# Substitutions in a minibinder against a phage gp6-like connector protein

The target is a phage gp6-like head-tail connector protein.

Target sequence: MGEEDLVTILEETKRYLNIENEDTDFDLELTDAIENSLMTATQLTEDPALPQSASDDYPTTVLGRMLRQYVNYSVKLAFDPPATSFTIEAIKQLRSEIEWRLTIQRN

Starting minibinder: QKLSKKEQISEILERIKETGKKFVGKVKDIADLATKFGEVFEKKNYEPSKEEQKQFFEELRELQRESLENGEDDLEIIAEKILKIFSKVLKKN

The predicted pose of the binder on its target:
């Protein structure tokens, strides 16, 4: 029962991109993109307690929800961007709002 | 032609409403919904102006701020708000 509720950052990112967990063809590329995004989020928040690995889980806090959206948008833009400039810009705008909120998480 | 432009906007808004109904249970967040709705512009050969895009993005960021602050993930409510954003911006121009 509890095993069905465990979702790694990699698994969540694959869900967001519509990639089945059994499809591991992109796992290395996704892991690299995820961990680059996590490093940037750590720099923005100055919070070394944030997850650093795609094999970690997101925190269940508001900060964890912001981090999940940030990573999903960043990986989406890097790995599987939308076809039009309008939709690319929409995602960038939504990510920028999260970046600002991550920055104000600093003390 | 003014009537032709009104008909184009009406078709876009109708398609956005249908897209919202079709995808509400299948999309994952605001960005995914906005992407699905934005694709309607391409299918209908509608190029939003620079001012229309600015207004869309301002409204989208505001919606995201509210969702993050309130913890609201009811995608049906979010889809309705996005439809109102598109209607507001397209009718204004």
């Amino acid at each position: 029962m509890g095993e069905e509720d465990l979702v790694t950052i990699l698994e969540e990112t694959k869900r967001y991109l519509n990639i089945e967990n059994e499809d591991t063809d992109f796992d290395l590329e996704l892991t690299d993109a995820i961990e680059n995004s996590l490093m940037t989020a750590t720099q923005l928040t100055e919070d070394p307690a944030l997850p650093q690995s795609a094999s970690d889980d997101y925190p269940t806090t508001v900060l964890g929800r912001m981090l999940r959206q940030y990573v999903n948008y960043s990986v989406k833009l890097a790995f599987d961007p939308p076809a039009t400039s309008f939709t690319i810009e929409a995602i960038k705008q939504l990510r920028s709002e999260i970046e600002w909120r991550l920055t104000i998480q600093r003390n | 032609q003014k009537l032709s432009k009104k008909e184009q906007i009406s078709e876009i808004l109708e398609r956005i409403k249908e897209t919202g109904k079709k995808f509400v249970g299948k999309v994952k967040d605001i960005a995914d919904l906005a992407t699905k709705f934005g694709e309607v512009f391409e299918k209908k050969n509608y190029e939003p102006s620079k001012e229309e895009q600015k207004q869309f993005f301002e409204e989208l960021r505001e919606l995201q701020r509210e969702s993050l602050e309130n913890g609201e993930d009811d995608l049906e409510i979010i889809a309705e708000k996005i439809l109102k954003i598109f209607s507001k911006v397209l009718k204004k121009n």

All structures and effects on binding described here are computed from a model's view of the interface, not measured.

## Variant 1: Glu69→Gln

Replacing the binder's Glu69 with glutamine is predicted to be harmless, with no gain either, so the starting design remains the running best. Glu69 sits in helix 3 and forms a salt bridge with the target's Arg101. Glutamine has a similar shape but no charge, and it only grazes that arginine. This charge pair therefore seems dispensable in the starting design.

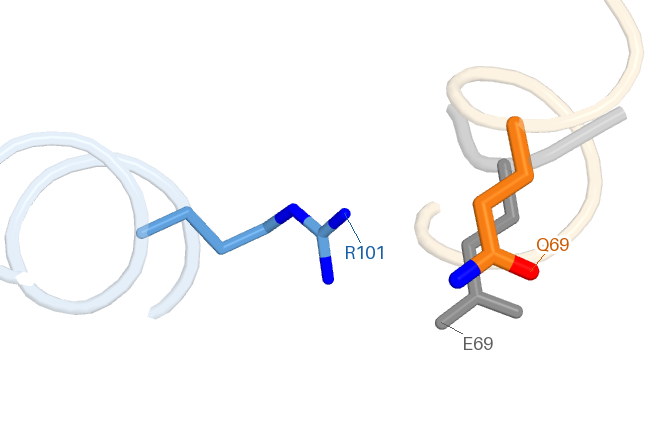
Glu69→Gln beside the target's Arg101, with the old side chain in gray, the new one in orange and the target residue in blue. These views use one predicted model apiece and draw its polar contacts as dashes; a bond that most other predictions lack is treated as absent in the text.

## Variant 2: Gln53→Val/Gln64→Val

The predicted effect of Gln53→Val/Gln64→Val, both in helix 3, is strongly negative. In the running best, Gln53 rests against the target's Phe86, while Gln64 touches the target's Leu94 and Ile98 and hydrogen bonds to the Leu94 backbone. With the two valines, the binder can no longer be placed reliably on the target. Valine is shorter, lacks a hydrogen-bonding side chain and is less comfortable in a helix, though the damage cannot be assigned to either position alone.

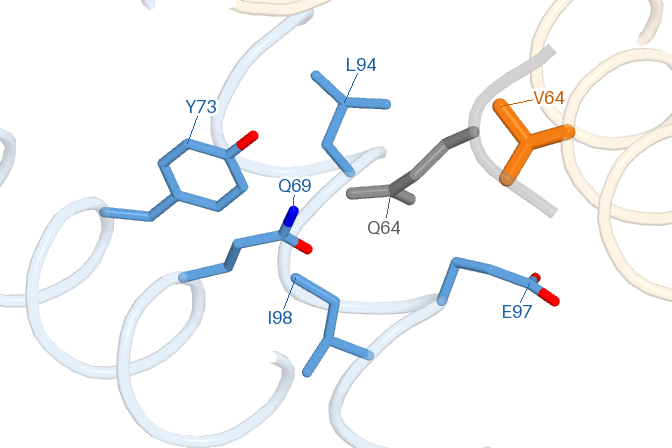
Gln64→Val with the target's Gln69, Tyr73, Leu94, Glu97 and Ile98.

## Variant 3: Phe56→Arg

Phe56→Arg is predicted to be very harmful. The original ring projects from helix 3 onto the target's Phe86, and with arginine in its place the model finds no convincing arrangement of the complex. A flexible, charged side chain is probably a poor replacement in this nonpolar contact, and it might also unsettle the binder's own packing.

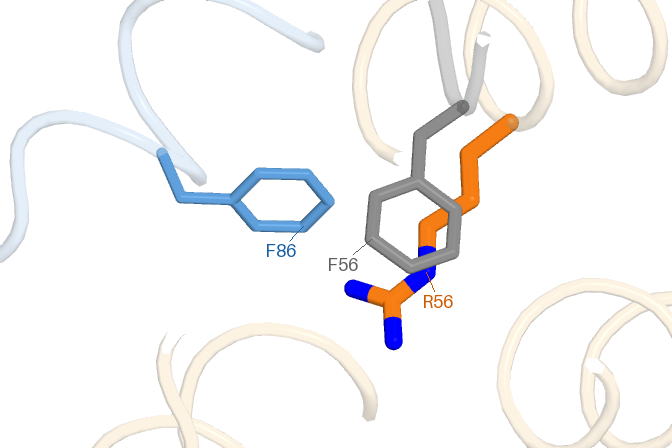
Phe56→Arg next to the target's Phe86.

## Variant 4: Ala31→Leu

Ala31→Leu, in helix 2, is predicted to be neutral and is not kept. Alanine touches only the target's Tyr73, whereas leucine also reaches Ala90, Ile91 and Leu94. Elsewhere, the binder's Arg61 gains a salt bridge to the target's Glu97, and its Gln53 loses contact with the target's Phe86. There appears to be room for a larger nonpolar group here, but the added contacts bring no predicted advantage.

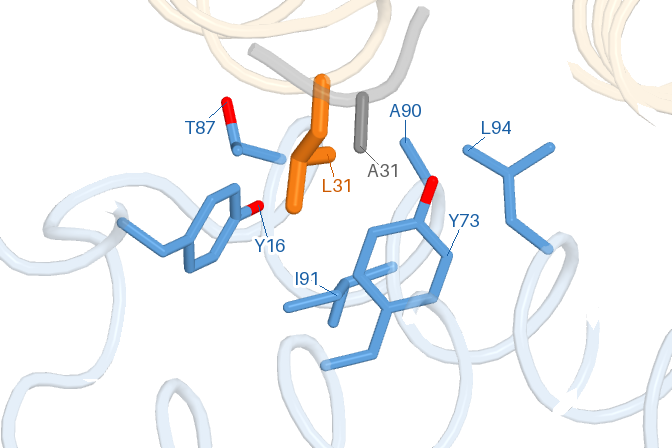
Ala31→Leu among the target's Tyr16, Tyr73, Thr87, Ala90, Ile91 and Leu94.

## Variant 5: Gly38→His

Gly38→His is predicted to be helpful, and this variant becomes the running best. Glycine in helix 2 lies at the fringe of the target's Phe86 and Thr87, with no side chain to offer them. Histidine lays a ring against Phe86, while the binder's Phe41 gives up its contact with that residue. The benefit may come from covering Phe86 more snugly, from steadying the helix by removing a flexible glycine, or from both.

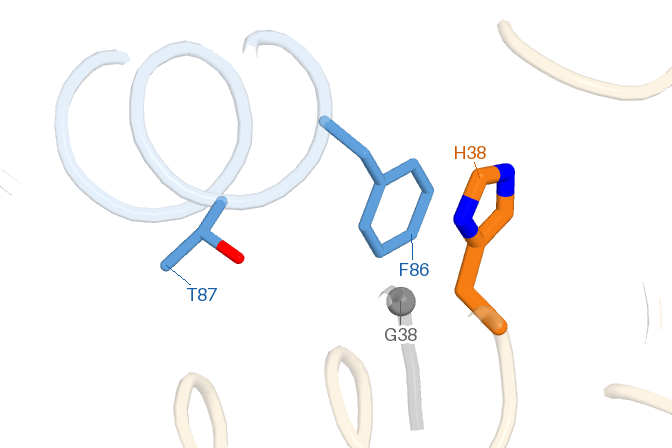
Gly38→His with the target's Phe86 and Thr87.

## Variant 6: Ala34→Asp

Ala34→Asp has a large negative predicted effect. This helix 2 alanine just brushes the target's Phe86, but the aspartate ends up against Leu94 as the binder shifts position. The binder's Lys28 leaves the target's Tyr16 and Asn18 and pairs with Glu12, and the binder's Asp29 pairs with the target's Arg68. A plausible reading is that a carboxylate is costly beside this nonpolar surface, and the new salt bridges do not repay the disruption.

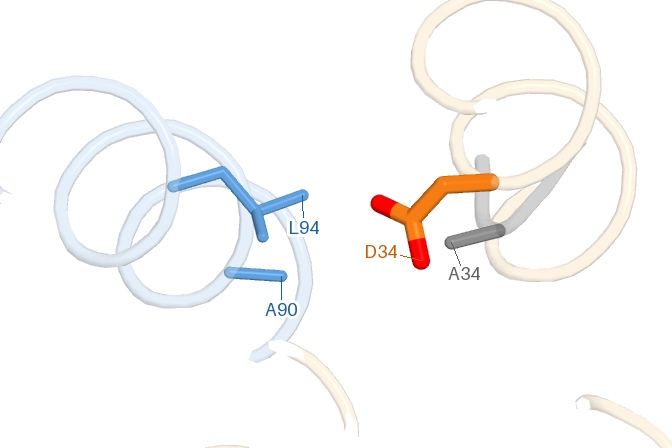
Ala34→Asp near the target's Ala90 and Leu94, with the old binder laid onto the new pose.

## Variant 7: Pro48→Met

The predicted effect of Pro48→Met is positive, so Met48 joins His38 in the running best. Position 48 lies in a binder loop, where neither proline nor methionine holds a steady contact with the target. The one gain is elsewhere, with the binder's Leu60 settling against the target's Leu94. Releasing proline's backbone constraint might let helix 3 sit better, but direct contacts do not explain the result.

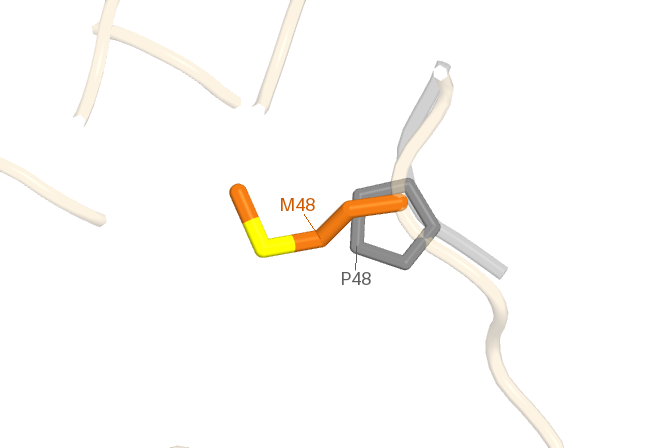
Pro48→Met, with no target residue close enough to be drawn.

## Variant 8: Leu68→Met/Glu69→Asp

Together, Leu68→Met/Glu69→Asp are predicted to make little difference, and the running best is unchanged. In helix 3, Leu68 lies against the target's Arg65, Met66 and Ile98. Methionine keeps the latter two contacts and the backbone hydrogen bond to Arg65, and also reaches the target's Gln69. Aspartate preserves the salt bridge to the target's Arg101. Both substitutions conserve the original chemistry, which probably explains why they are tolerated.

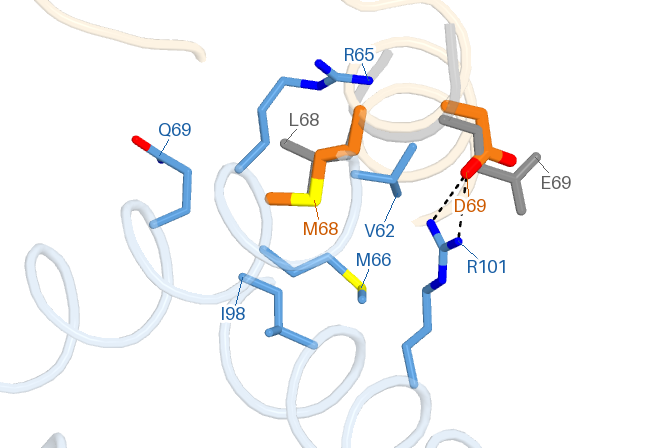
Leu68→Met/Glu69→Asp with the target's Val62, Arg65, Met66, Gln69, Ile98 and Arg101.

## Variant 9: Lys28→Gln/Phe57→Glu

Lys28→Gln/Phe57→Glu is predicted to be highly harmful. In the loop before helix 2, glutamine still touches the target's Arg15 and Tyr16 but loses lysine's hydrogen bond to Asn18. In helix 3, Phe57 spreads across the target's Phe86, Glu89, Ala90 and Gln93. Glutamate retains only the Gln93 contact and brings a negative charge close to Glu89. Trading broad packing for repulsion looks costly, although the loop substitution may contribute too.

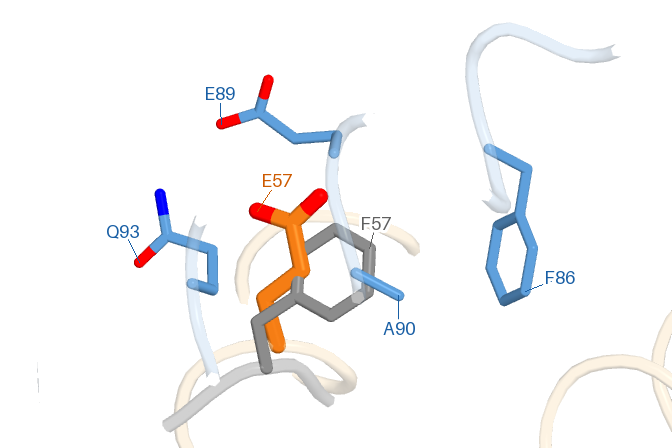
Phe57→Glu facing the target's Phe86, Glu89, Ala90 and Gln93.

## Variant 10: Ile30→Phe

For Ile30→Phe, the predicted effect is negative. Isoleucine, at the start of helix 2, only skims the target's Tyr73 and Leu94, while phenylalanine presses on Leu94. Farther away, the binder's Glu69 loses its backbone hydrogen bond to the target's Arg65, and the binder's own Arg65 comes near the like-charged Arg101 of the target. The bulkier ring may gain its local contact at the expense of the fit along helix 3.

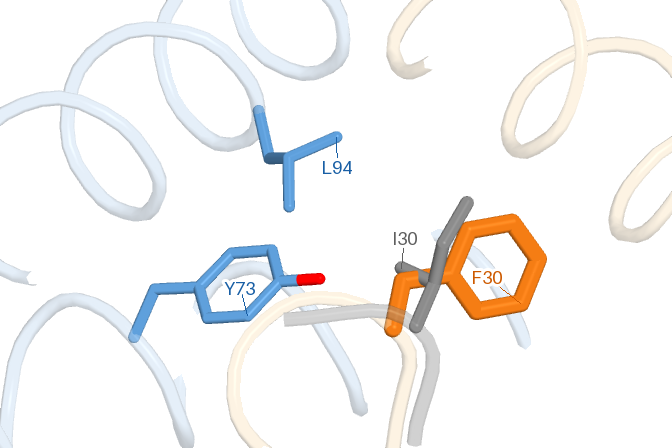
Ile30→Phe beside the target's Tyr73 and Leu94.

## Variant 11: Leu60→Phe/Leu68→Ala

The helix 3 pair Leu60→Phe/Leu68→Ala is predicted to do substantial harm. Phenylalanine keeps the contact with the target's Leu94 and adds Ala90. Alanine loses leucine's hold on the target's Arg65, Met66 and Ile98, touching Arg101 instead. The binder's Lys28 and Asp29 also stop packing against the target's Tyr16. Adding bulk at one point of a helix and removing it at another could tilt the interface, but neither substitution is tested alone.

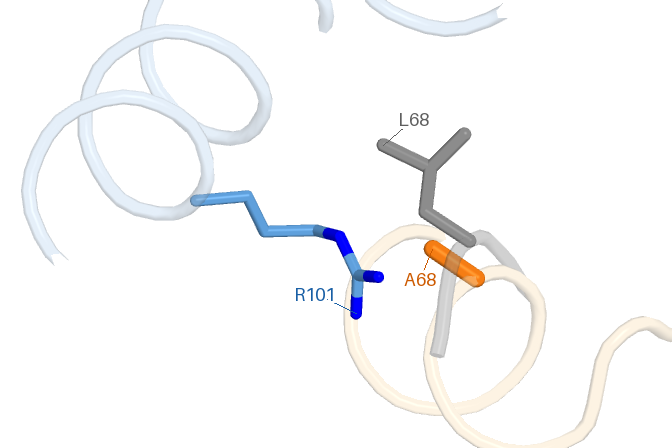
Leu68→Ala near the target's Arg101, with the old binder laid onto the new pose.

## Variant 12: Phe56→Tyr/Glu69→Phe

With Phe56→Tyr/Glu69→Phe, again in helix 3, the predicted effect is sharply negative. Tyrosine still meets the target's Phe86. Phenylalanine at 69 stays against the target's Arg101 but cannot form a salt bridge, and the binder's Arg65 now brings its positive charge near that arginine. Since glutamine at 69 is tolerated in variant 1, the missing charge is unlikely to be the whole explanation. The bulky ring at 69 or the new hydroxyl at 56 may be at fault, and the contacts do not settle which.

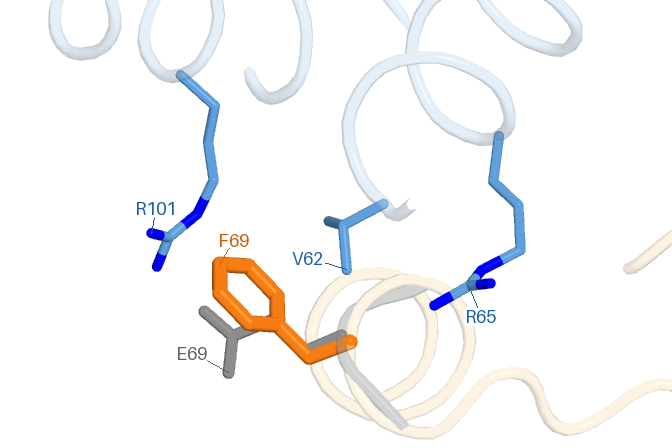
Glu69→Phe with the target's Val62, Arg65 and Arg101.

## Variant 13: His38→Lys/Glu51→Lys

His38→Lys/Glu51→Lys is predicted to be harmless but no improvement, so neither is carried forward. Lysine at 38 leans on the target's Phe86 as histidine does, presumably through its hydrocarbon stem. Position 51, in helix 3, has no lasting target contact with either side chain. The result suggests that position 38 benefits from a side chain long enough to reach Phe86, and that it need not be a ring.

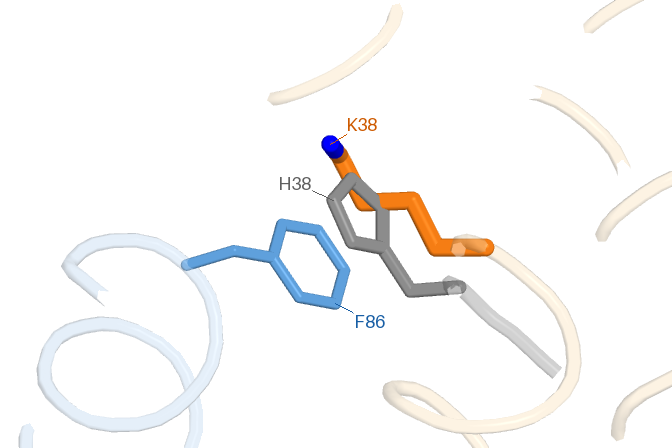
His38→Lys against the target's Phe86.

## Variant 14: Asp29→Asn

The loop substitution Asp29→Asn is predicted to be harmful. Aspartate hydrogen bonds to the target's Tyr16 and Gln69. Asparagine remains against Tyr16 but makes neither bond. The two side chains are nearly the same size, so the loss points to chemistry: a charged carboxylate is likely a better hydrogen bond acceptor here than a neutral amide.

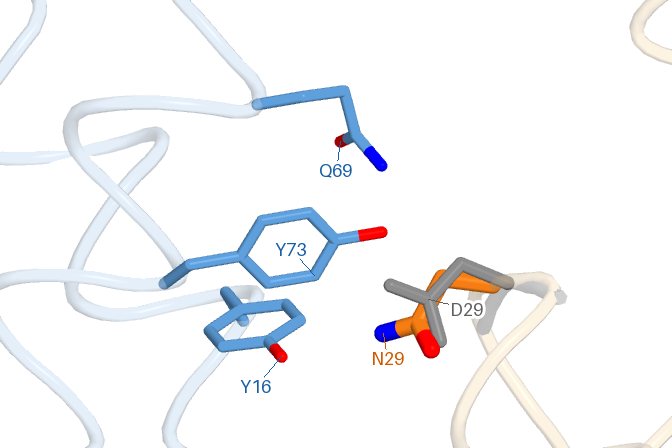
Asp29→Asn with the target's Tyr16, Gln69 and Tyr73.

## Variant 15: Asp29→Glu/Phe57→Trp

Asp29→Glu/Phe57→Trp has a strongly negative predicted effect. The longer acid forms a salt bridge with the target's Arg68 and hydrogen bonds to Gln69 and Asn72, but it loses the bond to Tyr16 and approaches the negative Glu12. Tryptophan touches the same target residues as Phe57.

Other contacts give way: binder Lys28 with target Tyr16, binder Gln64 with target Tyr73, and binder Leu68 with target Ile98. One or both larger side chains may be displacing their neighbors, even though each stays within its chemical class.

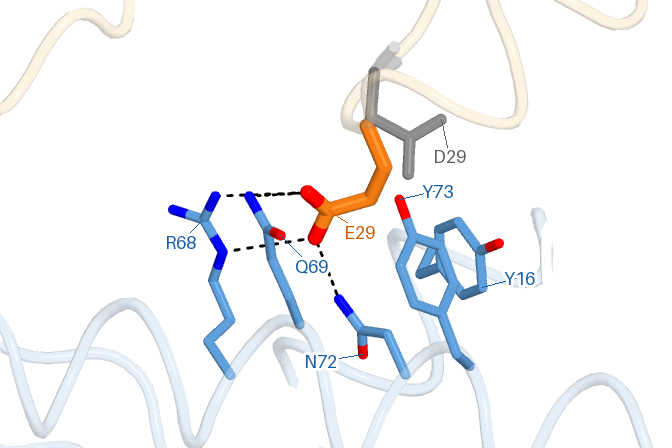
Asp29→Glu among the target's Tyr16, Arg68, Gln69, Asn72 and Tyr73.

## Variant 16: Phe57→Val/Leu68→Gly

Shortening two helix 3 side chains with Phe57→Val/Leu68→Gly is predicted to be very harmful. Valine reaches the target's Ala90 and Gln93 but no longer Phe86 or Glu89. Glycine loses the packing against the target's Met66 and Ile98 and makes only glancing contacts. The binder's Leu60 also parts from the target's Leu94. Lost nonpolar surface is a likely cause, perhaps with a less stable helix, and each position's share is unknown.

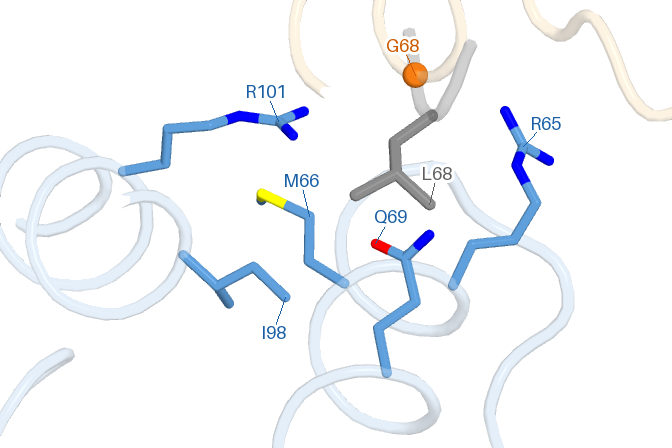
Leu68→Gly with the target's Arg65, Met66, Gln69, Ile98 and Arg101.

## Variant 17: Gly20→Lys/Arg65→Met

Gly20→Lys/Arg65→Met is predicted to be helpful, and both enter the running best alongside His38 and Met48. The binder's Arg65, in helix 3, lies against the target's Arg101, another positive residue. Methionine keeps that contact without the charge and extends to the target's Met66 and Glu97. Nearby, the binder's Arg61 gains a salt bridge with Glu97.

Position 20, in helix 1, makes no steady target contact before or after, although replacing glycine could stabilize that helix. The visible changes center on Met65, but the predicted gain belongs to the pair.

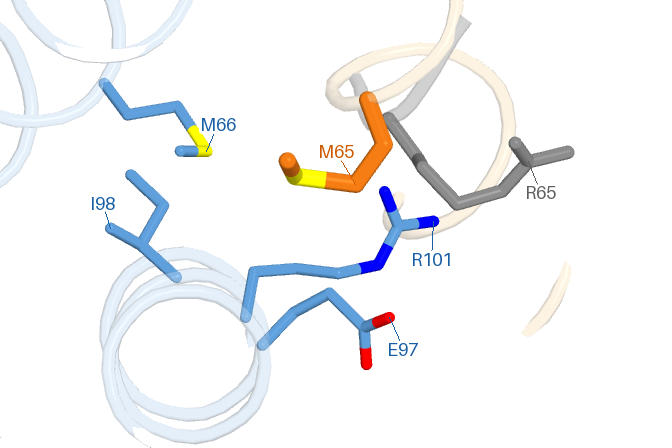
Arg65→Met with the target's Met66, Glu97, Ile98 and Arg101.

## Variant 18: Lys28→Phe

The predicted effect of Lys28→Phe is large and negative. Despite sitting near the target's positive Arg15, this loop lysine lies along Tyr16 and hydrogen bonds to Asn18. Phenylalanine holds no steady contact at all. The changes reach helix 3, where Phe56 loses the target's Phe86 and Phe57 loses Glu89 and Ala90. The binder's Lys26 picks up the Asn18 bond, apparently without compensating. Lysine's slim stem and polar tip may help position the whole binder.

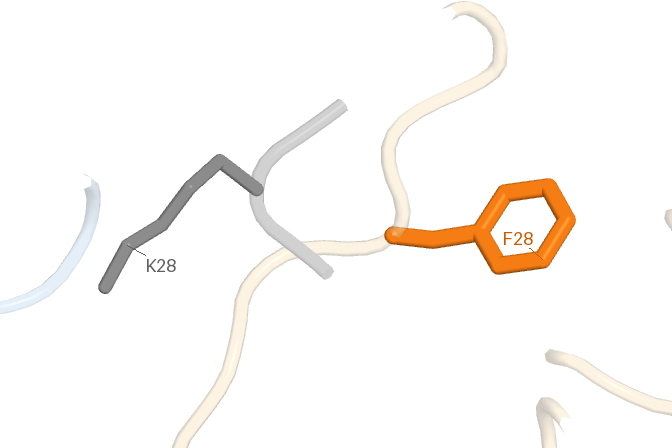
Lys28→Phe, with the old binder laid onto the new pose and no target residue close enough to be drawn.

## Variant 19: Thr35→Ile

Thr35→Ile is predicted to leave binding about the same and is not adopted. Threonine in helix 2 both touches and hydrogen bonds to the target's Thr87, while isoleucine keeps only the packing. Either the hydrogen bond contributes little or the extra nonpolar surface makes up for it.

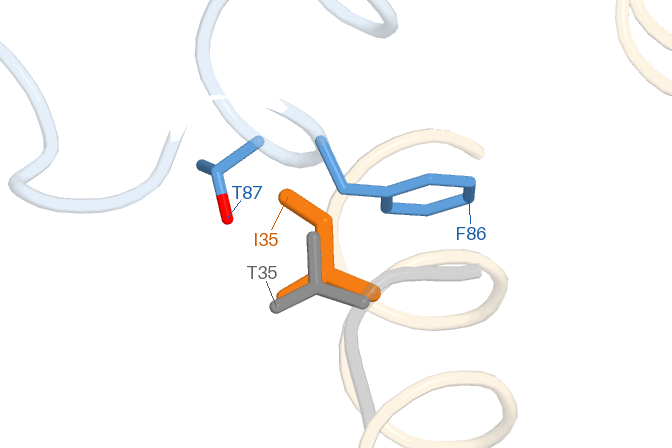
Thr35→Ile beside the target's Phe86 and Thr87.

## The final design

The overall best is variant 17, which carries Gly20→Lys/Gly38→His/Pro48→Met/Arg65→Met. Its predicted binding is far better than that of the starting design, and its interface is modeled with confidence.

Final minibinder: QKLSKKEQISEILERIKETKKKFVGKVKDIADLATKFHEVFEKKNYEMSKEEQKQFFEELRELQMESLENGEDDLEIIAEKILKIFSKVLKKN

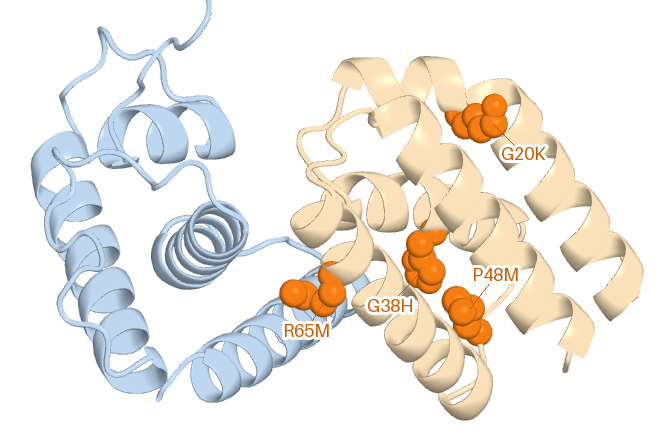
The final complex, with the target in pale blue, the binder in pale orange and the side chains that differ from the start as orange spheres.

## What this target wants from a binder

The predictions favor a largely nonpolar face on binder helix 3. Phe56 and Phe57 cover the target's Phe86 and its surroundings, Leu60 meets the target's Leu94, and Leu68 meets its Met66 and Ile98. Position 68 appears to need a sizable hydrophobic side chain, either leucine or methionine. Within this face, Gln64 hydrogen bonds to the target's Tyr73 and Leu94 backbone. Of these positions, only 56 is tested alone, so the other preferences are less certain.

In the binder loop before helix 2, the predictions favor lysine at 28 and aspartate at 29, which together hydrogen bond to the target's Asn18, Tyr16 and Gln69. They also favor a side chain at binder position 38 that reaches the target's Phe86, methionine over proline at 48, and an uncharged Met65 beside the target's Arg101, the last tested only together with Lys20. Binder positions 31, 35 and 69 are more forgiving, accepting leucine, isoleucine, and glutamine or aspartate, respectively.

The predictions argue against charges facing the target's nonpolar surface, as with Asp34 or Arg56 on the binder, and against phenylalanine at 28 or 30. Variants that shrink the main helix 3 side chains also fare badly. Extra contacts are no guarantee of a predicted gain, especially when they come at the cost of the loop's hydrogen bonds or the packing along helix 3.